# A nanobody against a YgiT-type zinc finger protein

The surface this nanobody covers on its target, a bacterial YgiT-type zinc finger protein, is made of several short strands, the start of a helix and nearby loops. Every structure and binding outcome here comes from computation, and nothing has been measured.

Target sequence: MKHICPNCEKITNVQHIKTDEDITIKGKRINVPVEYYRCLECGGEFDDPKSNHDPLAIAYKEYRRSHATGPV

Starting nanobody: QVQLVESVGGLVQPGDSLRLSCAASGPHVNSYTLAWFRQVPGKEREFVSHIDYDGSTDYADSVEGRFTISRDSAKRTVYLQMNTLAPEDTAAYYCAAAWTIGDDLSLPEVYQSWGQGTLVTVSS

Predicted complex (target, then binder):
Amino acid sequence: MKHICPNCEKITNVQHIKTDEDITIKGKRINVPVEYYRCLECGGEFDDPKSNHDPLAIAYKEYRRSHATGPV
Amino acid sequence: QVQLVESVGGLVQPGDSLRLSCAASGPHVNSYTLAWFRQVPGKEREFVSHIDYDGSTDYADSVEGRFTISRDSAKRTVYLQMNTLAPEDTAAYYCAAAWTIGDDLSLPEVYQSWGQGTLVTVSS
Repeated sequence: MKHICPNCEKITNVQHIKTDEDITIKGKRINVPVEYYRCLECGGEFDDPKSNHDPLAIAYKEYRRSHATGPV
Repeated sequence: QVQLVESVGGLVQPGDSLRLSCAASGPHVNSYTLAWFRQVPGKEREFVSHIDYDGSTDYADSVEGRFTISRDSAKRTVYLQMNTLAPEDTAAYYCAAAWTIGDDLSLPEVYQSWGQGTLVTVSS
């Protein structure tokens, strides 16, 4: 797909990456979805500053759910 | 994945200053905690300092008042300014990164990514 690459400072072909990463919350490893882009011209990896995707917030929400000991 | 590359170390004399830098690359790296550890051969890695994603800092007692950690989010770089160096500061210095909240950041096992280390030698 096409996206502005902050390292090249122009529109380039980029790959949209969707993967799972571990974030540790109070000693617990929480696997969360992470999204970012990789520029196919320079190899630079970046996230969209206008995205509302917040892996820390997702991890903390999942941490609270798994420690809440059942339905609340 | 976050990758970490330490800059130059060096050989200095007691009382000298030295600044280390660590370039961090990867997505979301500005939301990571960045840290410096050091290791003398035959000993375990020793916590030196950390700086959290919100700019909060902490220091080992042995370096507080002499060392300053800082980060430049635009350059994705963490720095360690080391002043008043002494022979006991001789070690391999490692940059480390952790994507974490609420952990004991003085523990090396909390950190998921590590640089290859850079040698700082303070002559005796």

Residues are numbered sequentially along each chain, with no antibody numbering scheme. Every substitution is in one of the nanobody's binding loops, CDR1, CDR2 or CDR3. Each variant is built on and compared with the reference, the best design so far.

## Around the target's Lys26 and Leu56

Gly102 in CDR3 just grazes the target's Lys26, so what does Gly102→Arg do? It is predicted to diminish binding, and the starting design remains the reference. The variant has no reliable pose, but a positive charge beside a lysine, or the loss of glycine's flexibility, could be responsible.

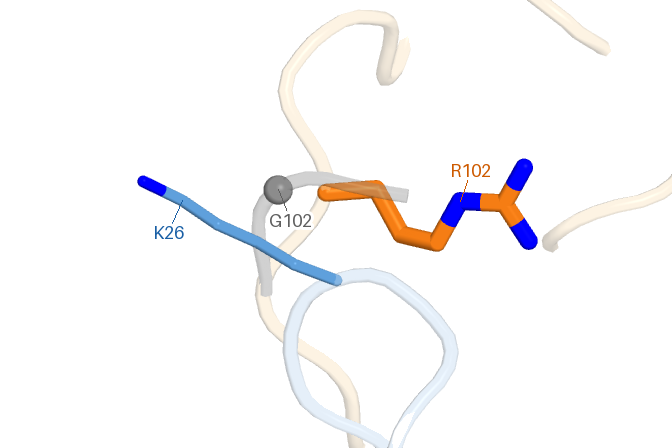
Gly102→Arg beside the target's Lys26, with the old side chain in gray, the new one in orange and target residues in blue. The close-ups each come from a single predicted structure, whose polar contacts are dashed; some don't hold up in repeat predictions, and the text doesn't count them.

Ser31 in CDR1 rests against the target's Leu56; how does Ser31→Asn fare? This variant is a poorer predicted binder, and its placement is uncertain. Asparagine's larger polar group may fit badly against the hydrocarbon of leucine.

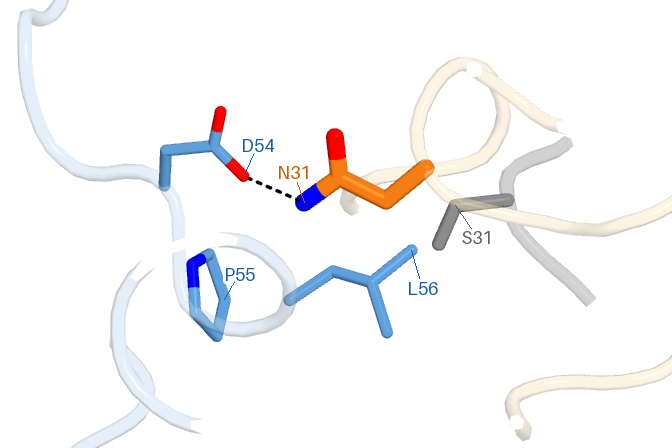
Ser31→Asn with the target's Asp54, Pro55 and Leu56.

What about Ser31→Asp, at the same contact with Leu56? Predicted binding diminishes here too, again without a dependable pose. Since the neutral and charged replacements both lose ground, their shared bulk is a likelier explanation than charge alone.

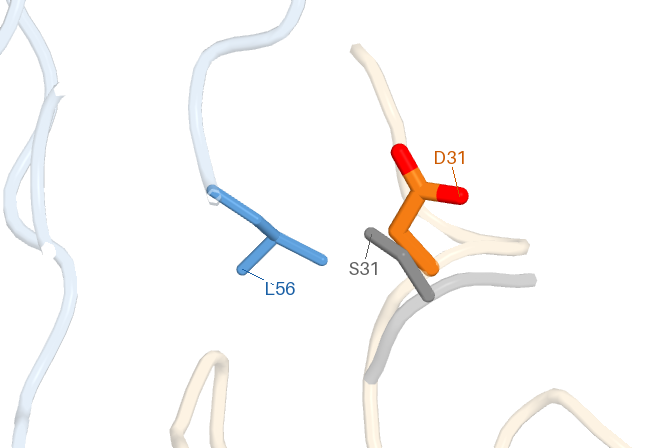
Ser31→Asp next to the target's Leu56.

## CDR3, CDR1 and the strands

Trp99 in CDR3 lies against the target's Ile23, Val34 and Pro55 and makes a backbone hydrogen bond with its Thr24. What follows from Trp99→Tyr? The substitution is predicted to diminish binding sharply, and no convincing complex emerges. Tyrosine is still aromatic, but its single ring probably covers too little of this hydrophobic patch.

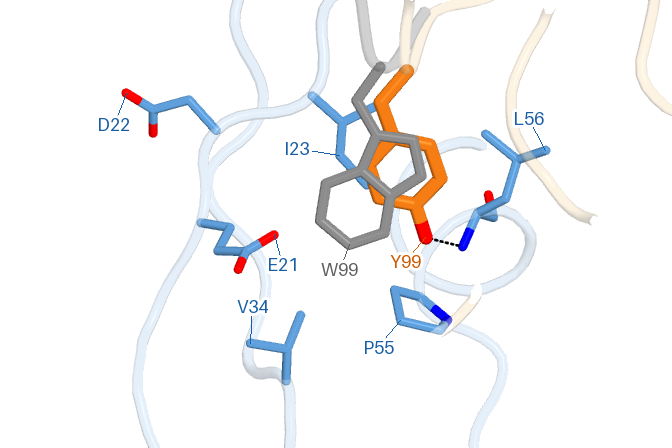
Trp99→Tyr among target residues including Ile23, Val34 and Pro55.

Gly26 in CDR1 brushes the target's Glu45, so how does Gly26→Arg turn out? It is a far poorer predicted binder, with no settled position on the target. A salt bridge might seem possible, but the loop may need glycine's small size or its unusual backbone angles.

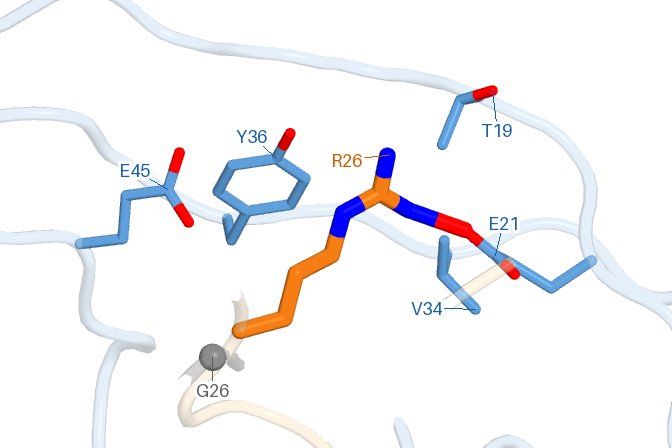
Gly26→Arg near target residues including Glu21, Tyr36 and Glu45.

Asp103 in CDR3 hydrogen-bonds to the backbone of the target's Lys26 and Gly27. What is the effect of Asp103→Tyr? Predicted binding is greatly diminished, and the pose becomes unreliable. A compact carboxylate is well suited to accepting hydrogen bonds from backbone amides, a job that a bulky ring probably cannot take over.

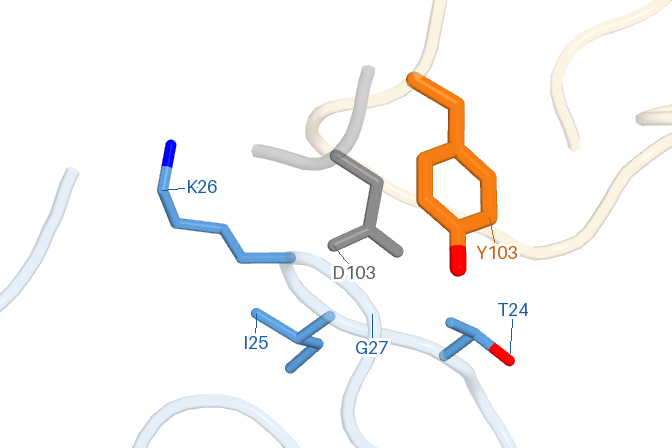
Asp103→Tyr beside the target's Thr24, Ile25, Lys26 and Gly27.

Pro27 in CDR1 leans on the target's Tyr36 and Glu45; what happens with Pro27→Ala? This is predicted to boost binding, and the variant becomes the reference. Ala27 keeps both contacts, also touches the target's Phe46 and forms a backbone-to-backbone hydrogen bond with Glu45. Proline has no amide hydrogen to donate, so alanine probably helps by supplying one while staying small.

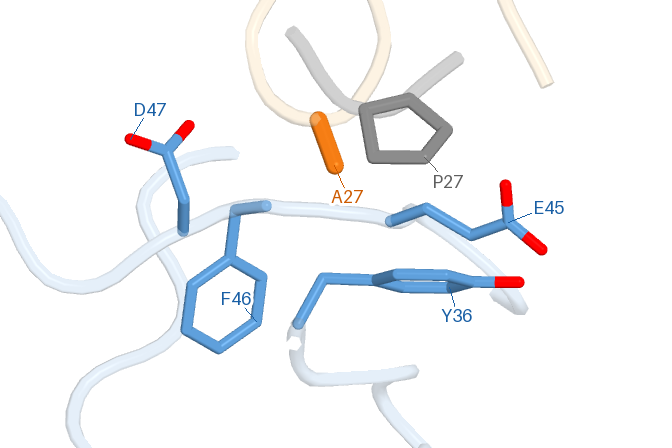
Pro27→Ala with the target's Tyr36, Glu45, Phe46 and Asp47.

Val110 in CDR3 has no lasting contact with the target, so does Val110→Ile matter? Predicted binding is about the same, and the reference keeps valine. Isoleucine also stays clear of the target, which fits a conservative change outside the interface.

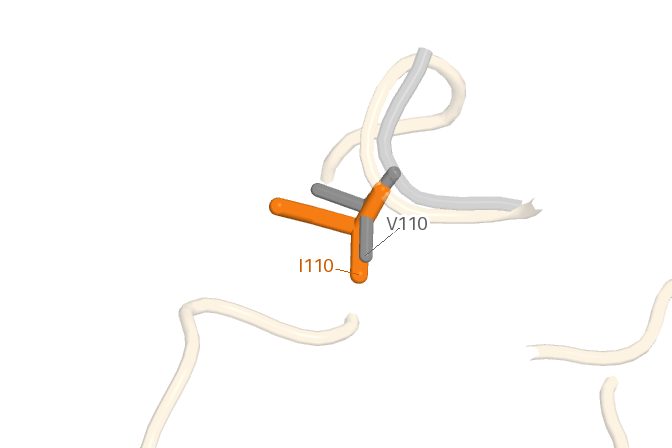
Val110→Ile, with no target residue near enough to draw.

## CDR2 and the start of the helix

Tyr53 in CDR2 sits against the target's Leu56. What does Tyr53→Asn bring? The result is a much poorer predicted binder that cannot be placed with confidence. Asparagine is probably too short, and offers too little nonpolar surface, to cover the leucine.

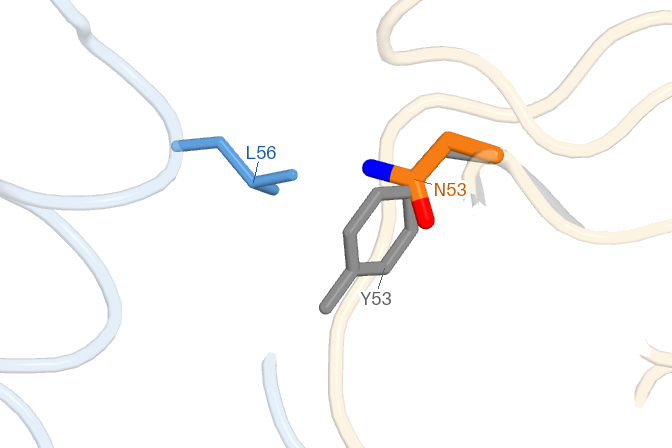
Tyr53→Asn, laid onto the earlier design's pose, near the target's Leu56.

How does Tyr53→Arg do in place of that same ring against Leu56? It is a better predicted binder and takes over as the reference, carrying Ala27 with it. Arg53 still contacts Leu56 and adds a salt bridge to the target's Asp54, although the nanobody's Trp99 loses a contact with the target's Glu21. Arginine's long hydrocarbon stem seems to stand in for the ring while its charged tip reaches the acid.

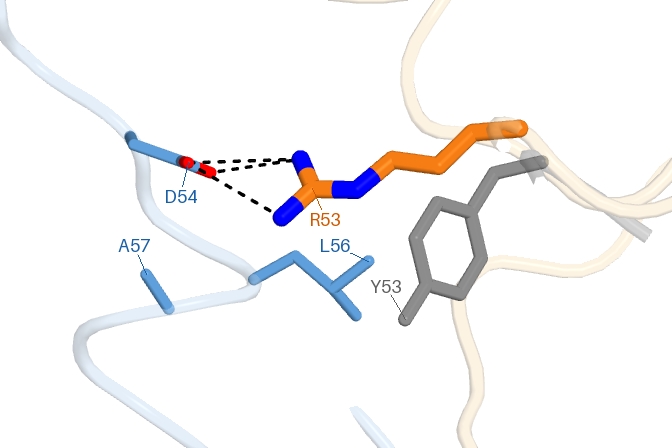
Tyr53→Arg with the target's Asp54, Leu56 and Ala57.

## Along the target's Thr24 and Glu45 strands

Trp99 still covers the target's Ile23, Val34 and Pro55 and bonds to the backbone of its Thr24, so what comes of Trp99→Arg? Predicted binding diminishes steeply, leaving no trustworthy pose. Together with the tyrosine variant, this suggests that the patch needs tryptophan's broad double ring, for which a thin, charged chain is no substitute.

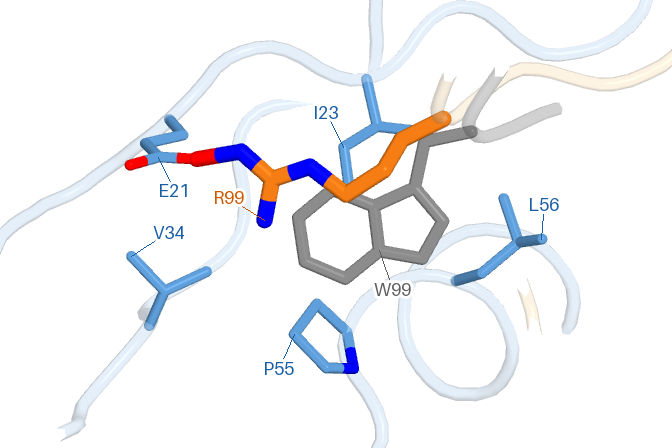
Trp99→Arg facing the target's Glu21, Ile23, Val34, Pro55 and Leu56.

Thr100 in CDR3 nestles against the target's Thr24 and hydrogen-bonds to its backbone. Where does Thr100→Leu lead? It is predicted to diminish binding severely, and the arrangement of the complex is left in doubt. Leucine has no hydroxyl for that bond, and it also lacks the branch near the backbone that helps threonine hold an extended shape.

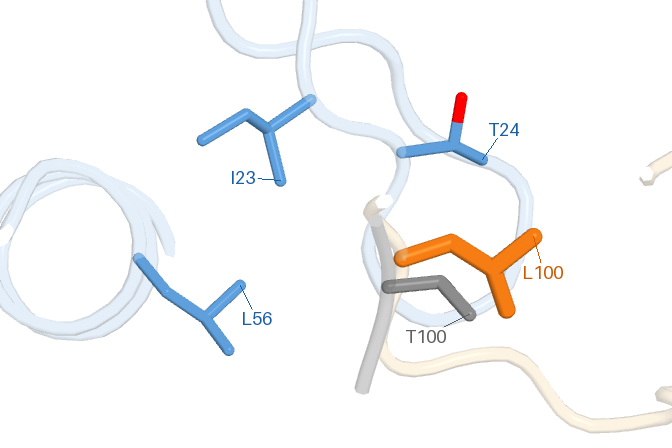
Thr100→Leu beside the target's Ile23, Thr24 and Leu56.

Ala27 touches the target's Tyr36, Glu45 and Phe46, with a backbone hydrogen bond to Glu45; how does Ala27→Arg compare? This is a far poorer predicted binder, with no well-defined pose. Acidic target residues lie close by, but there may be no room for so long a side chain.

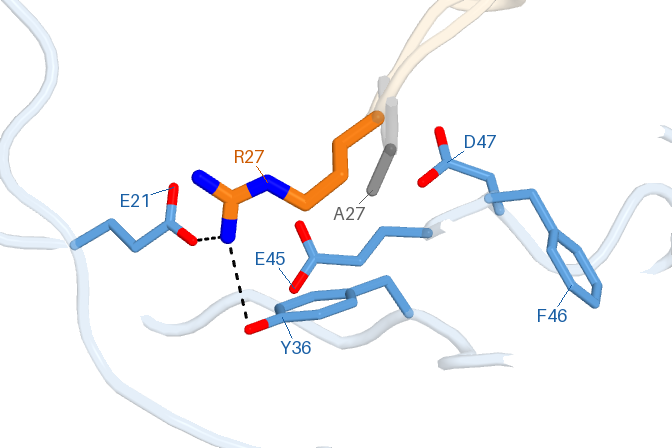
Ala27→Arg near the target's Glu21, Tyr36, Glu45, Phe46 and Asp47.

Ser106 in CDR3 makes no consistent contact with the target. What does Ser106→Tyr change? It is predicted to boost binding, and Tyr106 joins Ala27 and Arg53 in the reference. The tyrosine makes no consistent target contact either, and the nanobody's Asp103 loses its hydrogen bond to the target's Gly27. The contacts do not explain the gain, though an effect on the loop's shape is conceivable.

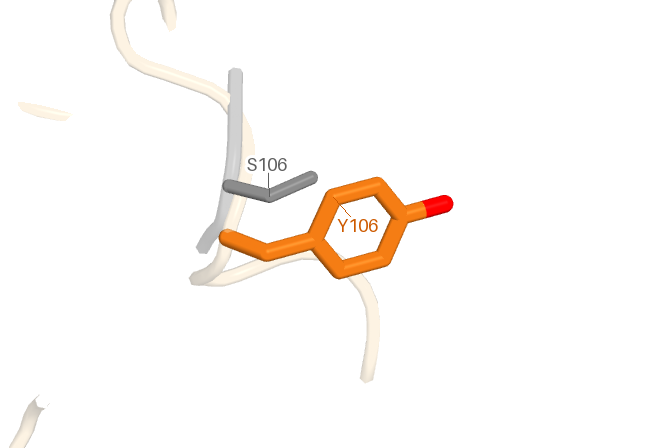
Ser106→Tyr, with no target residue within drawing range.

Ile101 in CDR3 forms backbone hydrogen bonds with the target's Thr24 and Lys26 and fits against its Ile25, Leu56 and Tyr60. How does the isomeric swap Ile101→Leu behave? It gives a poorer predicted binder, so isoleucine stays. Leu101 keeps all of those contacts, but the nanobody's Ser31 no longer touches Leu56. Moving the branch point may alter the fit enough to shift a neighboring loop.

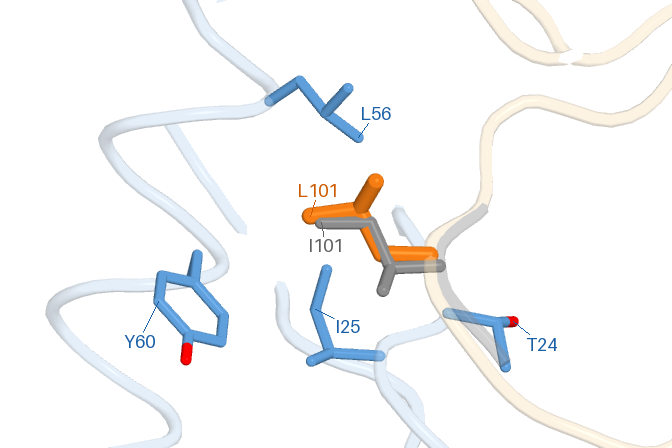
Ile101→Leu with the target's Thr24, Ile25, Leu56 and Tyr60.

Back where Ala27 meets the target's Tyr36, Glu45 and Phe46, what is the result of Ala27→Met? Predicted binding is strongly diminished, and no credible pose is found. Methionine is uncharged yet fares badly as arginine does, which points to size as the likely limit here.

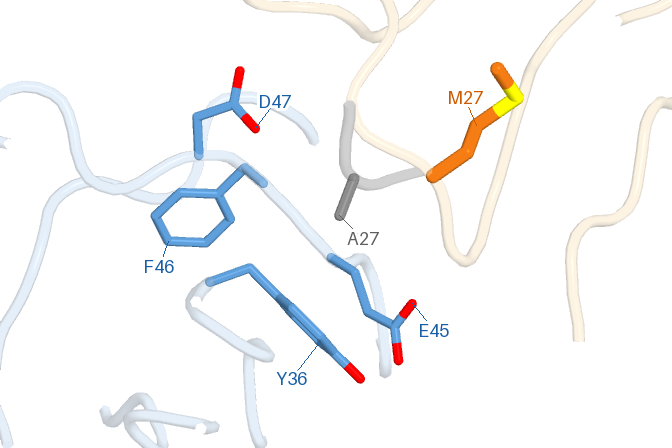
Ala27→Met beside the target's Tyr36, Glu45, Phe46 and Asp47.

His28 in CDR1 hydrogen-bonds to the backbone of the target's Glu35, bonds through its own backbone to Asp47, and lies against Asp47 and Pro55. What does His28→Ile do? The variant is a much poorer predicted binder whose placement is unresolved. Isoleucine cannot make the side-chain bond to Glu35, and its branched shape may suit this site less than a flat ring.

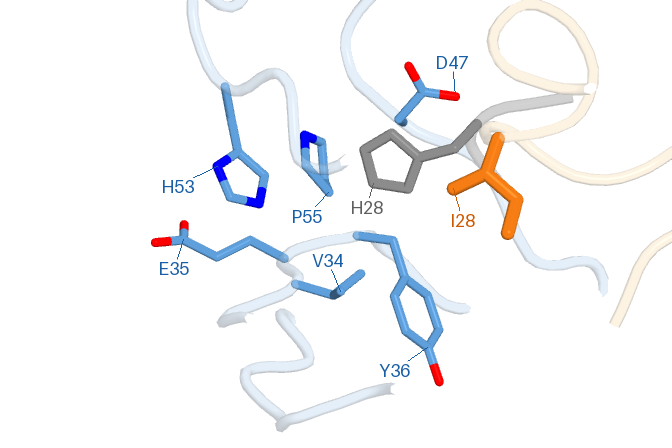
His28→Ile, laid onto the earlier design's pose, near target residues including Glu35, Asp47 and Pro55.

## What this surface asks of a binder

The best design carries Pro27→Ala/Tyr53→Arg/Ser106→Tyr. It is a far better predicted binder than the starting nanobody, and its interface is modelled with confidence.

Final nanobody: QVQLVESVGGLVQPGDSLRLSCAASGAHVNSYTLAWFRQVPGKEREFVSHIDRDGSTDYADSVEGRFTISRDSAKRTVYLQMNTLAPEDTAAYYCAAAWTIGDDLYLPEVYQSWGQGTLVTVSS

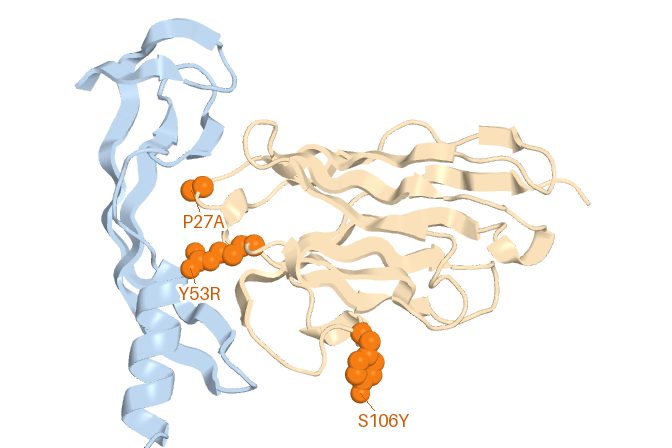
The whole final complex, with the target in pale blue, the nanobody in pale orange and the side chains that differ from the start as orange spheres.

In CDR3, the predictions favor a broad aromatic, Trp99, over the target's Ile23, Val34 and Pro55. Beside it, the hydroxyl-bearing Thr100 bonds to the target's Thr24, while the branched, hydrophobic Ile101 pairs with the target's backbone and fits against its Ile25, Leu56 and Tyr60. Gly102 and Asp103 are preferred to the bulky replacements tried, and Tyr106 is favored for reasons that remain unclear.

In CDR1, the predictions favor a small residue with a free backbone amide at 27, against the target's Glu45, and a hydrogen-bonding ring, His28, near its Glu35 and Asp47. Gly26 and Ser31 appear best left small. In CDR2, they favor a long side chain at 53 that covers the target's Leu56, ideally with a positive tip for its Asp54.

The changes to avoid, by these predictions, are adding bulk at 26, 27, 31 or 102, shortening 53, replacing Trp99, reshaping Ile101 and removing the hydrogen-bonding groups at 28, 100 or 103. A nearby target acid is not reason enough to add arginine, which is predicted to help at 53 but to hurt badly at 26, 27 and 99.